# Antibody variants against a halobacterial glyoxalase-family protein

The starting design was an antibody Fv modelled against a glyoxalase/bleomycin resistance protein/dioxygenase from Halobacteria, sitting across an acidic loop and the neighbouring strands.

Target: MTLRHTSIRVADIEATVDFYADLVDYEVLREFETDDGTRNVFVGDPADEDTDDPAALQLVEADGPVDTGDFEHVAVTVDDVDAALEGLDDGRIDDGPITMAEFDSRVAFITGPEGWGVELVEDL

Starting design: VH: EVQLVQSGAEVKKPGASVKVSCKASGYTFIRRSIHWVRQAPGQGLEWIGGIFIRYGLIFYRRKFQGRVTMTADTSTSTVYMELSSLRSEDTAVYYCARGFTTGKRAFLYWGQGTLVTVSS VL: DVQVTQSPSSLSASVGDRVTITCRSSQSLLRSSGKNSLSWYLHKPGKAPQLLIYEGSNRLSGVPDRFSGSGSGTDFTLTISSLQPEDFATYYCQQDDTLPFTFGQGTKVEIK

Structure prediction before any mutation:
């Protein structure tokens, strides 16, 4: 069994699409509208598009400001955490970069455009 | 104005526990990790651990593993550090600390310190 | 664990002297970005530590320009170009590259 996708509600789909494109080179993998006109946009690594288990973040259009609720964060893999942080506005950086030798990883924590937490993970 | 305000001094006997609070204000509480650093008399600064609140991650220095617990209460913007099985060498001033508002990690903001005295 | 080792452990100096304190890390603190994960603090009894230098060489706003940080990778230096009466304190370097975060042993700067 594998994780198919994680869904979050966003007021500005294009801002979130641009955020992940700049951060991790994600692209729109697919999109559709529900019968009530609600846009659904899936972003992910284009290299994973052809697998049975594409890793995707589903962006569901919201009519107004989003409450992140009790959702903690999304974690994404990057090749180089330090380089990824240099491309970000300092105001988005929550914490890191930091090496967690116990987990063979280097991580950073950032805030997305609508308040969602994002963890960047570099496998060492 | 970022502020970290700690609970008052404590006197404890060996084998007891102490719980120190650190109330944060002036920023979005869950976005920044809070770290604990202590200084025993005549000794240097020692990092104890840190809590990355939004991410549910807590890290302790190995020597404290099993004796220290850090928690956060988001409704009061307060972090707690509890140290159990106290020994005389745990006598120290305990500080909470936080990095920059711009995300830089170096500890810019510090609590006023809490003296914990462990005496037999 | 990443160890950071300061030298000297203490020194005696007079007002107006140049003071140099070194910090050596057991592994490189240089990020791929070119920044170093090394900070310098001043600490006086009864007060919280005060940040002076972050990212190896960046002086915190409000810190006098007689304080400077230099070095990269494993070797770092704090320099006080002309020691003032308020500078008699203990100085610590600290790495924040790798958990657990670690402080140097401290360098006590005493009045001669």
């Amino acid at each position: 069994m594998t994780l198919r996708h994680t869904s979050i509600r966003v007021a500005d789909i294009e801002a979130t699409v641009d955020f992940y494109a700049d951060l991790v080179d994600y692209e729109v993998l697919r999109e559709f509208e529900t019968d009530d006109g609600t846009r659904n946009v899936f972003v992910g690594d284009p290299a994973d598009e052809d697998t049975d288990d594409p890793a995707a973040l589903q962006l569901v259009e919201a009519d107004g400001p989003v409450d992140t609720g009790d959702f903690e964060h999304v974690a994404v893999t990057v090749d180089d955490v330090d380089a990824a942080l240099e491309g970000l506005d300092d105001g988005r950086i929550d914490d890191g970069p930091i090496t967690m030798a116990e987990f063979d990883s280097r991580v950073a924590f950032i805030t997305g455009p609508e308040g969602w937490g994002v963890e960047l993970v570099e496998d060492l | 104005e970022v502020q970290l305000v700690q609970s008052g001094a404590e006197v404890k006997k060996p084998g007891a526990s102490v719980k120190v609070s650190c109330k944060a204000s002036g920023y979005t509480f869950i976005r920044r990790s809070i770290h604990w650093v202590r200084q025993a008399p005549g000794q240097g600064l020692e990092w104890i651990g840190g809590i990355f609140i939004r991410y549910g991650l807590i890290f302790y220095r190995r020597k404290f593993q099993g004796r220290v617990t850090m928690t956060a209460d988001t409704s009061t913007s307060t972090v707690y550090m509890e140290l159990s099985s106290l020994r005389s060498e745990d006598t120290a001033v305990y500080y909470c600390a936080r990095g920059f508002t711009t995300g830089k990690r170096a500890f810019l903001y510090w609590g006023q310190g809490t003296l914990v005295t462990v005496s037999s | 664990d990443v160890q950071v080792t300061q030298s000297p452990s203490s020194l005696s100096a007079s007002v107006g002297d140049r003071v140099t304190i070194t910090c050596r890390s057991s592994q490189s603190l240089l990020r791929s970005s070119g920044k170093n994960s090394l900070s310098w603090y001043l600490h006086k009894p009864g007060k919280a530590p005060q940040l002076l230098i972050y990212e190896g060489s960046n002086r915190l706003s409000g810190v006098p320009d007689r304080f400077s940080g230099s070095g990269s990778g494993t070797d770092f230096t704090l320099t006080i170009s002309s020691l003032q009466p308020e500078d008699f304190a203990t100085y610590y370097c600290q790495q924040d590259d790798t958990l657990p975060f670690t402080f140097g042993q401290g360098t006590k700067v005493e009045i001669k």

Numbering is sequential along each chain. Heavy R31, R32 and R54 clustered around target D94, while heavy S33 and R105 engaged target D95. Heavy F52, Y55, L57 and F59 covered a hydrophobic patch including target I98, M100 and F109. Light D97 and L99 made backbone hydrogen bonds with target T99.

The structures and effects on binding are a model's presumably reasonable guesses, and nothing was measured. Each trial modified the best design so far, called the parent.

## Trial 1

Heavy T102K/light S37Y was predicted to strengthen binding and became the parent. The lysine lay against target D90 and G91, where threonine had only grazed the surface, and the tyrosine reached target P97, whereas serine had no steady partner. Heavy K104 lost its salt bridge to target D90. The longer side chains probably filled gaps, though neither can be credited alone.

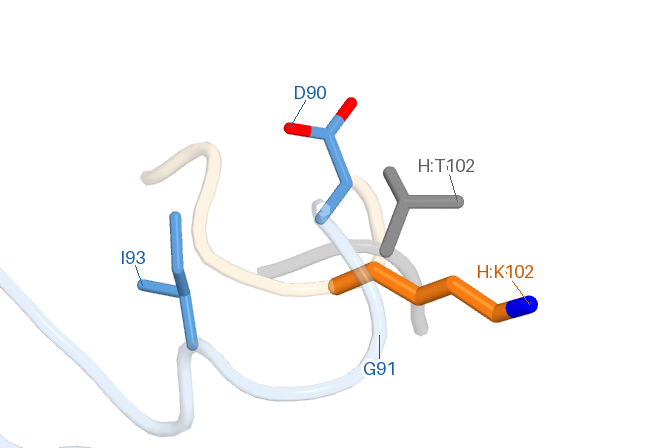
Heavy T102K, with the old side chain gray, the new one orange, and target D90, G91 and I93 blue. These views use one predicted model apiece and draw its polar contacts as dashes; only those that persist from model to model count as bonds in the text.

## Trial 2

Heavy R31Q/heavy G103K/light D97A was predicted to bind far more weakly and was dropped. In the parent, heavy R31 and light D97 formed salt bridges with target D94 and R106 respectively, and heavy G103 made a backbone hydrogen bond with target I93. The variant could not be placed reliably, so lost charge pairing is only a plausible explanation.

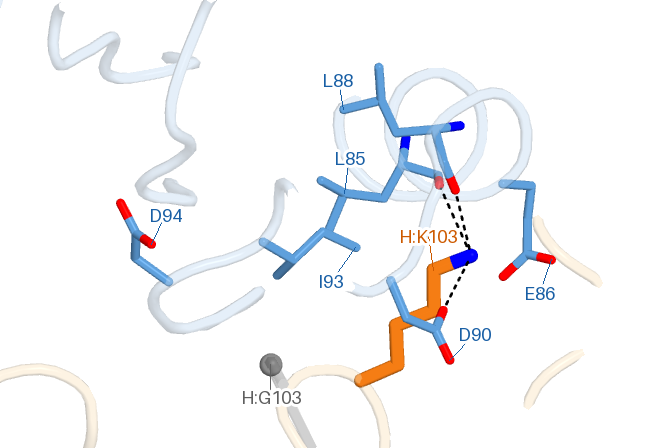
Heavy G103K near target E86, D90, I93 and D94.

## Trial 3

Heavy F59M/light R31Y/light Y37R was expected to hurt, and the parent stayed. The methionine touched target F103 instead of M100. Light Y31 reached target P97 but lacked arginine's hydrogen bond to target T99, while light R37 only skimmed that proline. Losing the bond and the ring at light 37 may both have mattered.

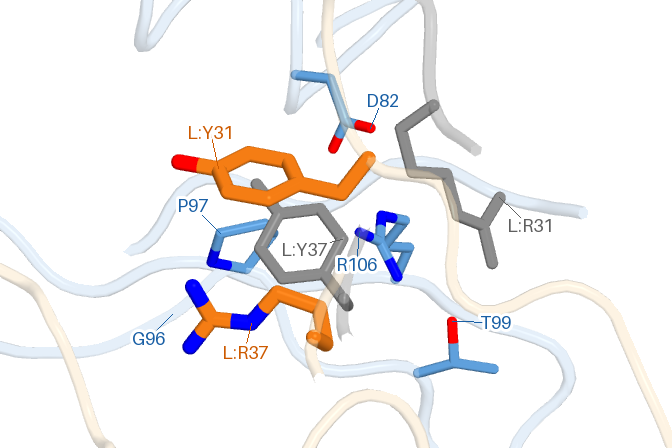
Light R31Y/Y37R with target D82, P97, T99 and R106.

## Trial 4

Light L99I left predicted binding about the same and was not kept. Both isomers rested against target I98 and hydrogen-bonded to target T99 through the backbone, an interaction that need not depend on side-chain branching.

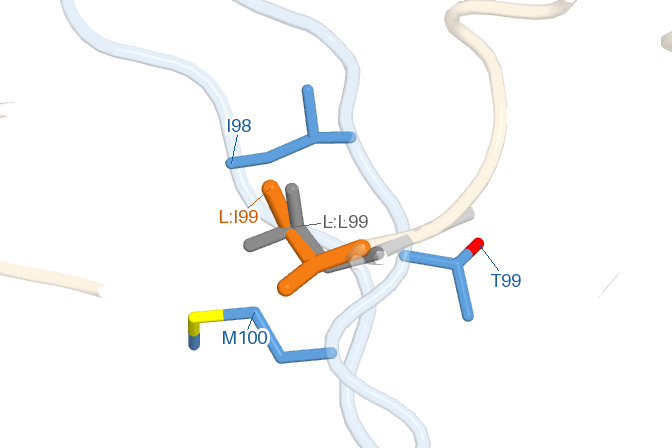
Light L99I beside target I98, T99 and M100.

## Trial 5

Heavy R31N/heavy Y55F/light D97F was predicted to weaken binding and was set aside. Target D94 lost both the arginine's salt bridge and the tyrosine's hydrogen bond. Light F97 kept the backbone bonds but could not pair with the charge of target R106. New salt bridges from light R31 to target D80, D82 and E122 apparently did not compensate.

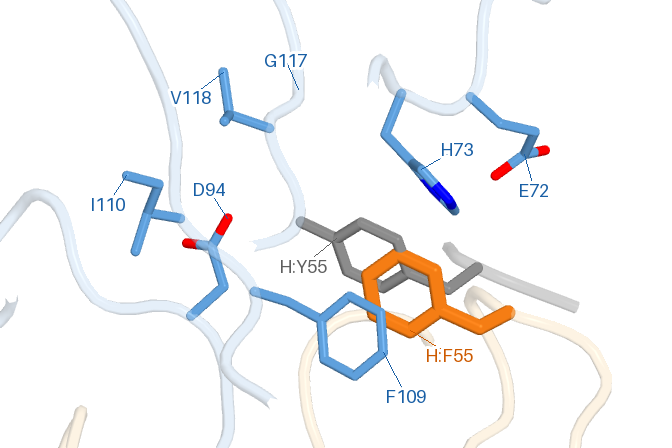
Heavy Y55F among target H73, D94, F109 and I110.

## Trial 6

Light R31Y/Y37I was predicted to bind more weakly, so the parent remained. Light Y31 still touched target R106 but gave up target D82 and T99, and the isoleucine had no steady contact in place of the one with target P97. Light S33 and K35 also lost target E86, suggesting that the loop sat less snugly.

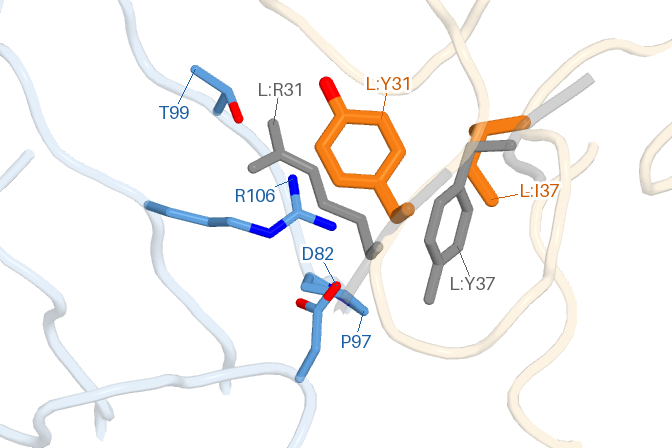
Light R31Y/Y37I with target D82, P97, T99 and R106.

## Trial 7

Heavy L57F/light F101Y was expected to make little difference and was not carried forward. Heavy 57 switched from target F109 to M100, which heavy F59 released, while either ring at light 101 met target I98. Hydrophobic contact seems mostly to have been redistributed.

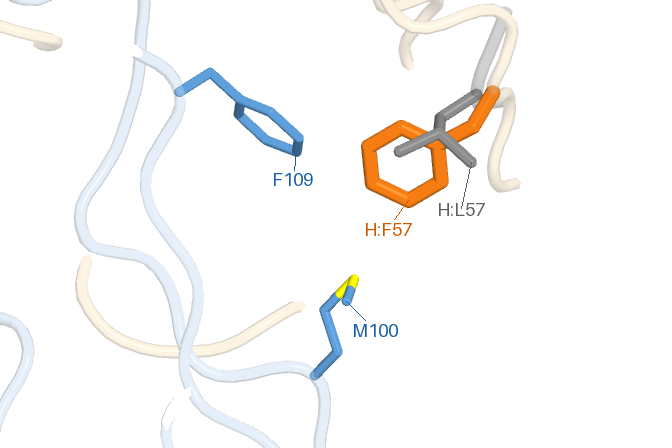
Heavy L57F beside target M100 and F109.

## Trial 8

Heavy R31G/light Y37S was predicted to weaken binding greatly and was discarded. It removed the arginine that engaged target D94 and the G91 backbone, along with the ring against target P97. Those losses are likely causes, but the model found no trustworthy placement from which to read new contacts.

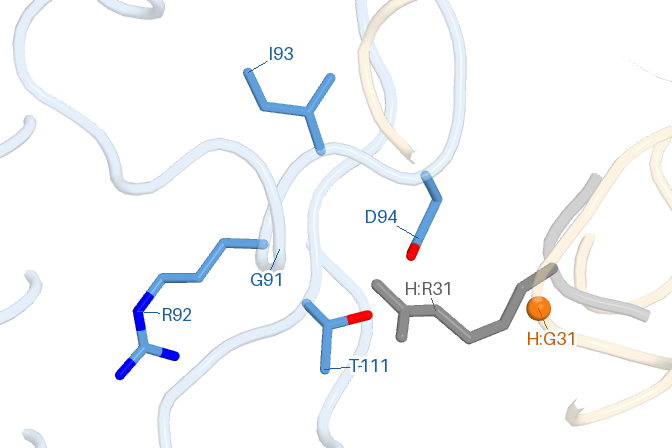
Heavy R31G near target G91, D94 and T111.

## Trial 9

Heavy R105N was predicted to bind more tightly and became the parent. Arginine had formed a salt bridge with target D95 and touched I98. Asparagine kept target I98, lay against G96 and hydrogen-bonded to the P97 backbone, while heavy R32 took over the bridge to target D95. A short amide probably suited this stretch of backbone better, especially with another residue available to pair with the acid.

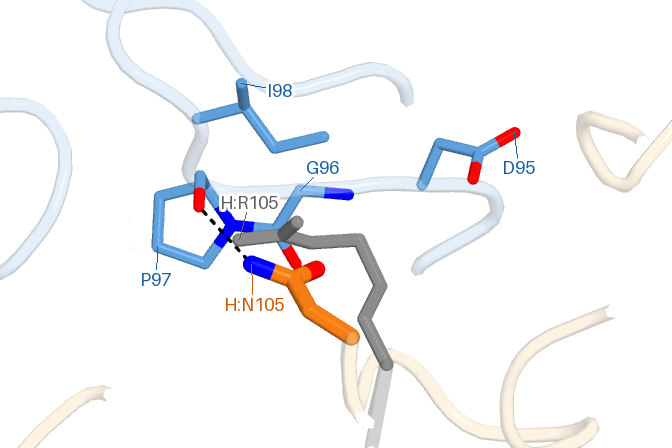
Heavy R105N with target D95, G96, P97 and I98.

## Trial 10

Heavy L57K/F59V/N105P left expected binding roughly unchanged and was not adopted. The lysine traded target F109 for M100 and a salt bridge to E119. Valine and proline made only glancing contacts, giving up the aromatic packing and the amide's hydrogen bond. Gains and losses may have cancelled.

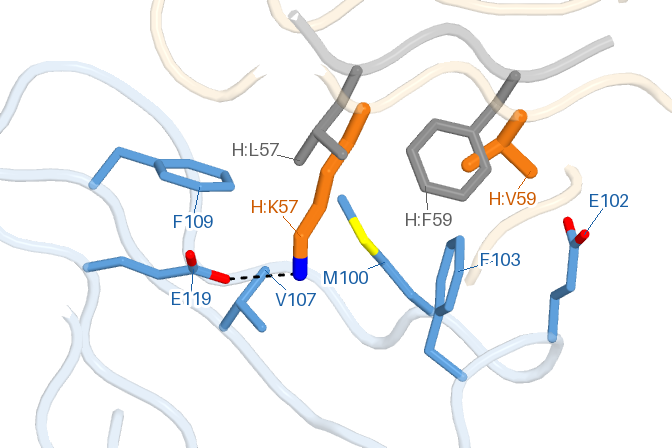
Heavy L57K/F59V near target M100, F103, F109 and E119.

## Trial 11

Heavy F52Y was predicted to bind about as well as the parent, which was retained. The ring still met target D95, I98 and F109, though no longer M100. The added hydroxyl seemed tolerated but found no hydrogen-bond partner on the target.

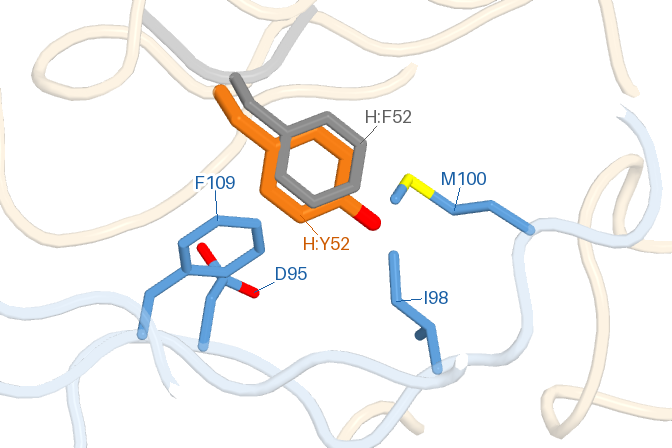
Heavy F52Y among target D95, I98, M100 and F109.

## Trial 12

Light F101Y alone was expected neither to help nor to hurt, and was left out. Tyrosine touched target I98 as phenylalanine had, although heavy F52 and N105 lost contact with that residue. As in trial 7, either ring appeared adequate.

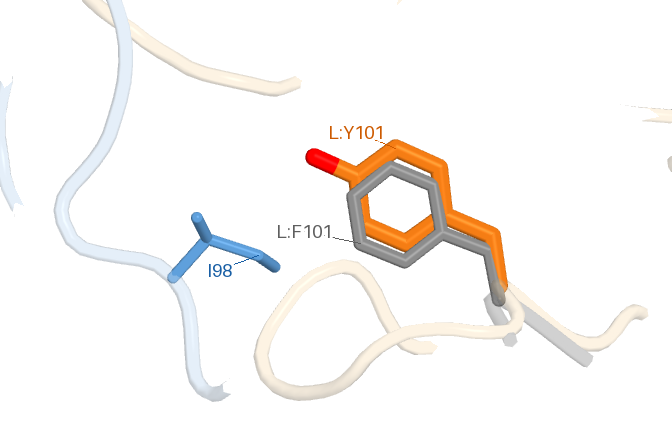
Light F101Y beside target I98.

## Trial 13

Heavy R54S/G103D was expected to hurt and was rejected. Serine lost the arginine's salt bridge to target D94 and hydrogen bond to target T111. The aspartate made fuller contact with target I93 than glycine had, but brought a negative charge close to target E86. Lost attraction, new repulsion or both could explain the result.

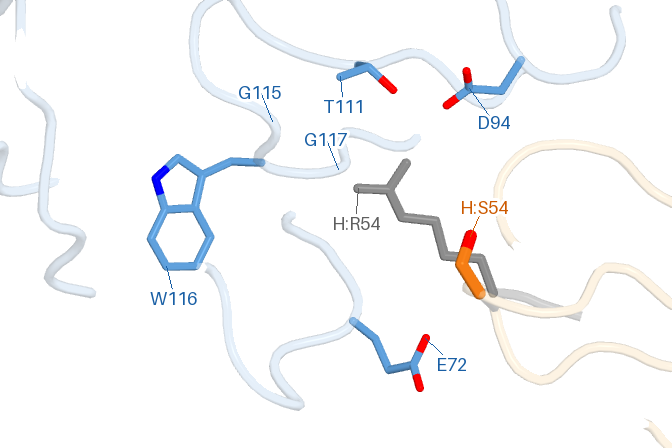
Heavy R54S near target E72, D94, T111 and G117.

## Trial 14

Heavy R32K/T101G/K102R was predicted to strengthen binding and became the parent. Where lysine had simply rested against the target, heavy R102 formed a salt bridge with target D90 and a backbone hydrogen bond with target I93. Heavy K32 still touched target D94 but lost the arginine's polar bonds. Heavy G101 made little contact, like the threonine before it, though it may have let the loop settle differently. No single change can take the credit.

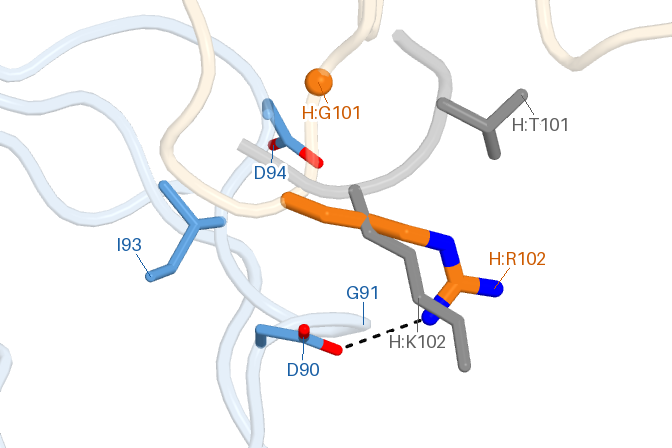
Heavy T101G/K102R with target D90, G91, I93 and D94.

## Trial 15

Heavy R102G had little predicted effect on binding, so the parent stood. Glycine kept the backbone bond to target I93, and heavy K104 picked up the salt bridge to target D90. The arginine side chain thus appeared dispensable, perhaps because its neighbour could substitute.

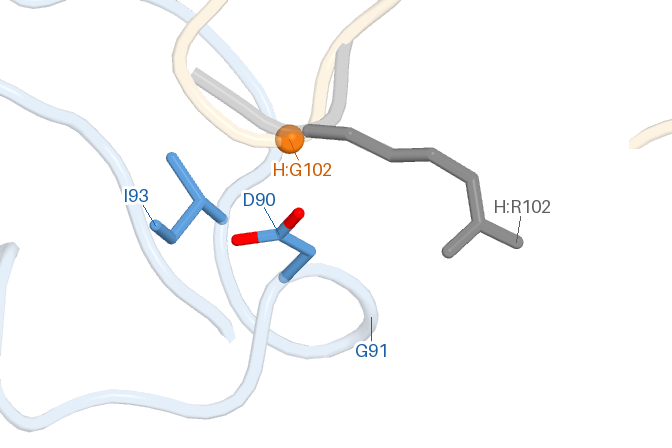
Heavy R102G beside target D90, G91 and I93.

## The resulting design and what the target wants

The best design came from trial 14 and carried heavy R32K/T101G/T102R/R105N and light S37Y relative to the start. It was predicted to bind far more tightly than the starting design, with moderate confidence in the modelled interface.

Final design: VH: EVQLVQSGAEVKKPGASVKVSCKASGYTFIRKSIHWVRQAPGQGLEWIGGIFIRYGLIFYRRKFQGRVTMTADTSTSTVYMELSSLRSEDTAVYYCARGFGRGKNAFLYWGQGTLVTVSS VL: DVQVTQSPSSLSASVGDRVTITCRSSQSLLRSSGKNYLSWYLHKPGKAPQLLIYEGSNRLSGVPDRFSGSGSGTDFTLTISSLQPEDFATYYCQQDDTLPFTFGQGTKVEIK

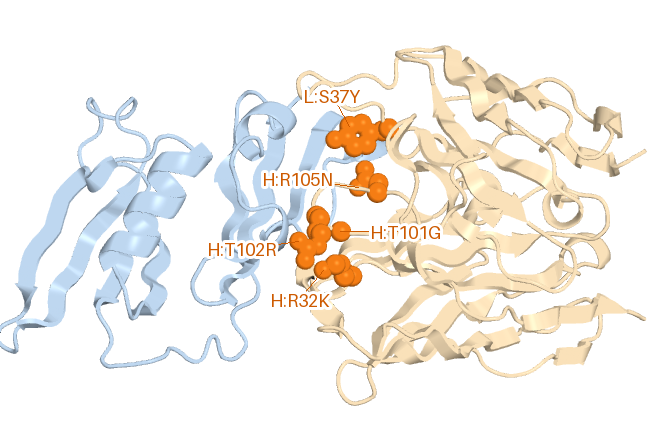
The whole final complex, with the target pale blue, the binder pale orange and side chains that differ from the start as orange spheres.

The predictions favor arginines at heavy 31 and 54 facing target D94, and an acid at light 97 facing target R106. They also favor arginine at light 31 near target T99 and tyrosine at light 37 against target P97. All of these preferences are inferred from combined changes.

Along the target's I93 to P97 loop, the predictions favor hydrogen bonds to the backbone. Asparagine over arginine at heavy 105 was the only gain isolated to one change, while heavy 102 made its backbone bond as either arginine or glycine. The patch around target I98, M100 and F109 appears to suit hydrophobic cover with some latitude: phenylalanine or tyrosine at heavy 52 and light 101, and leucine or isoleucine at light 99.

The predictions argue against stripping the heavy 31 and 54 arginines from target D94, replacing light R31 and Y37 together, and probably placing an acid near target E86.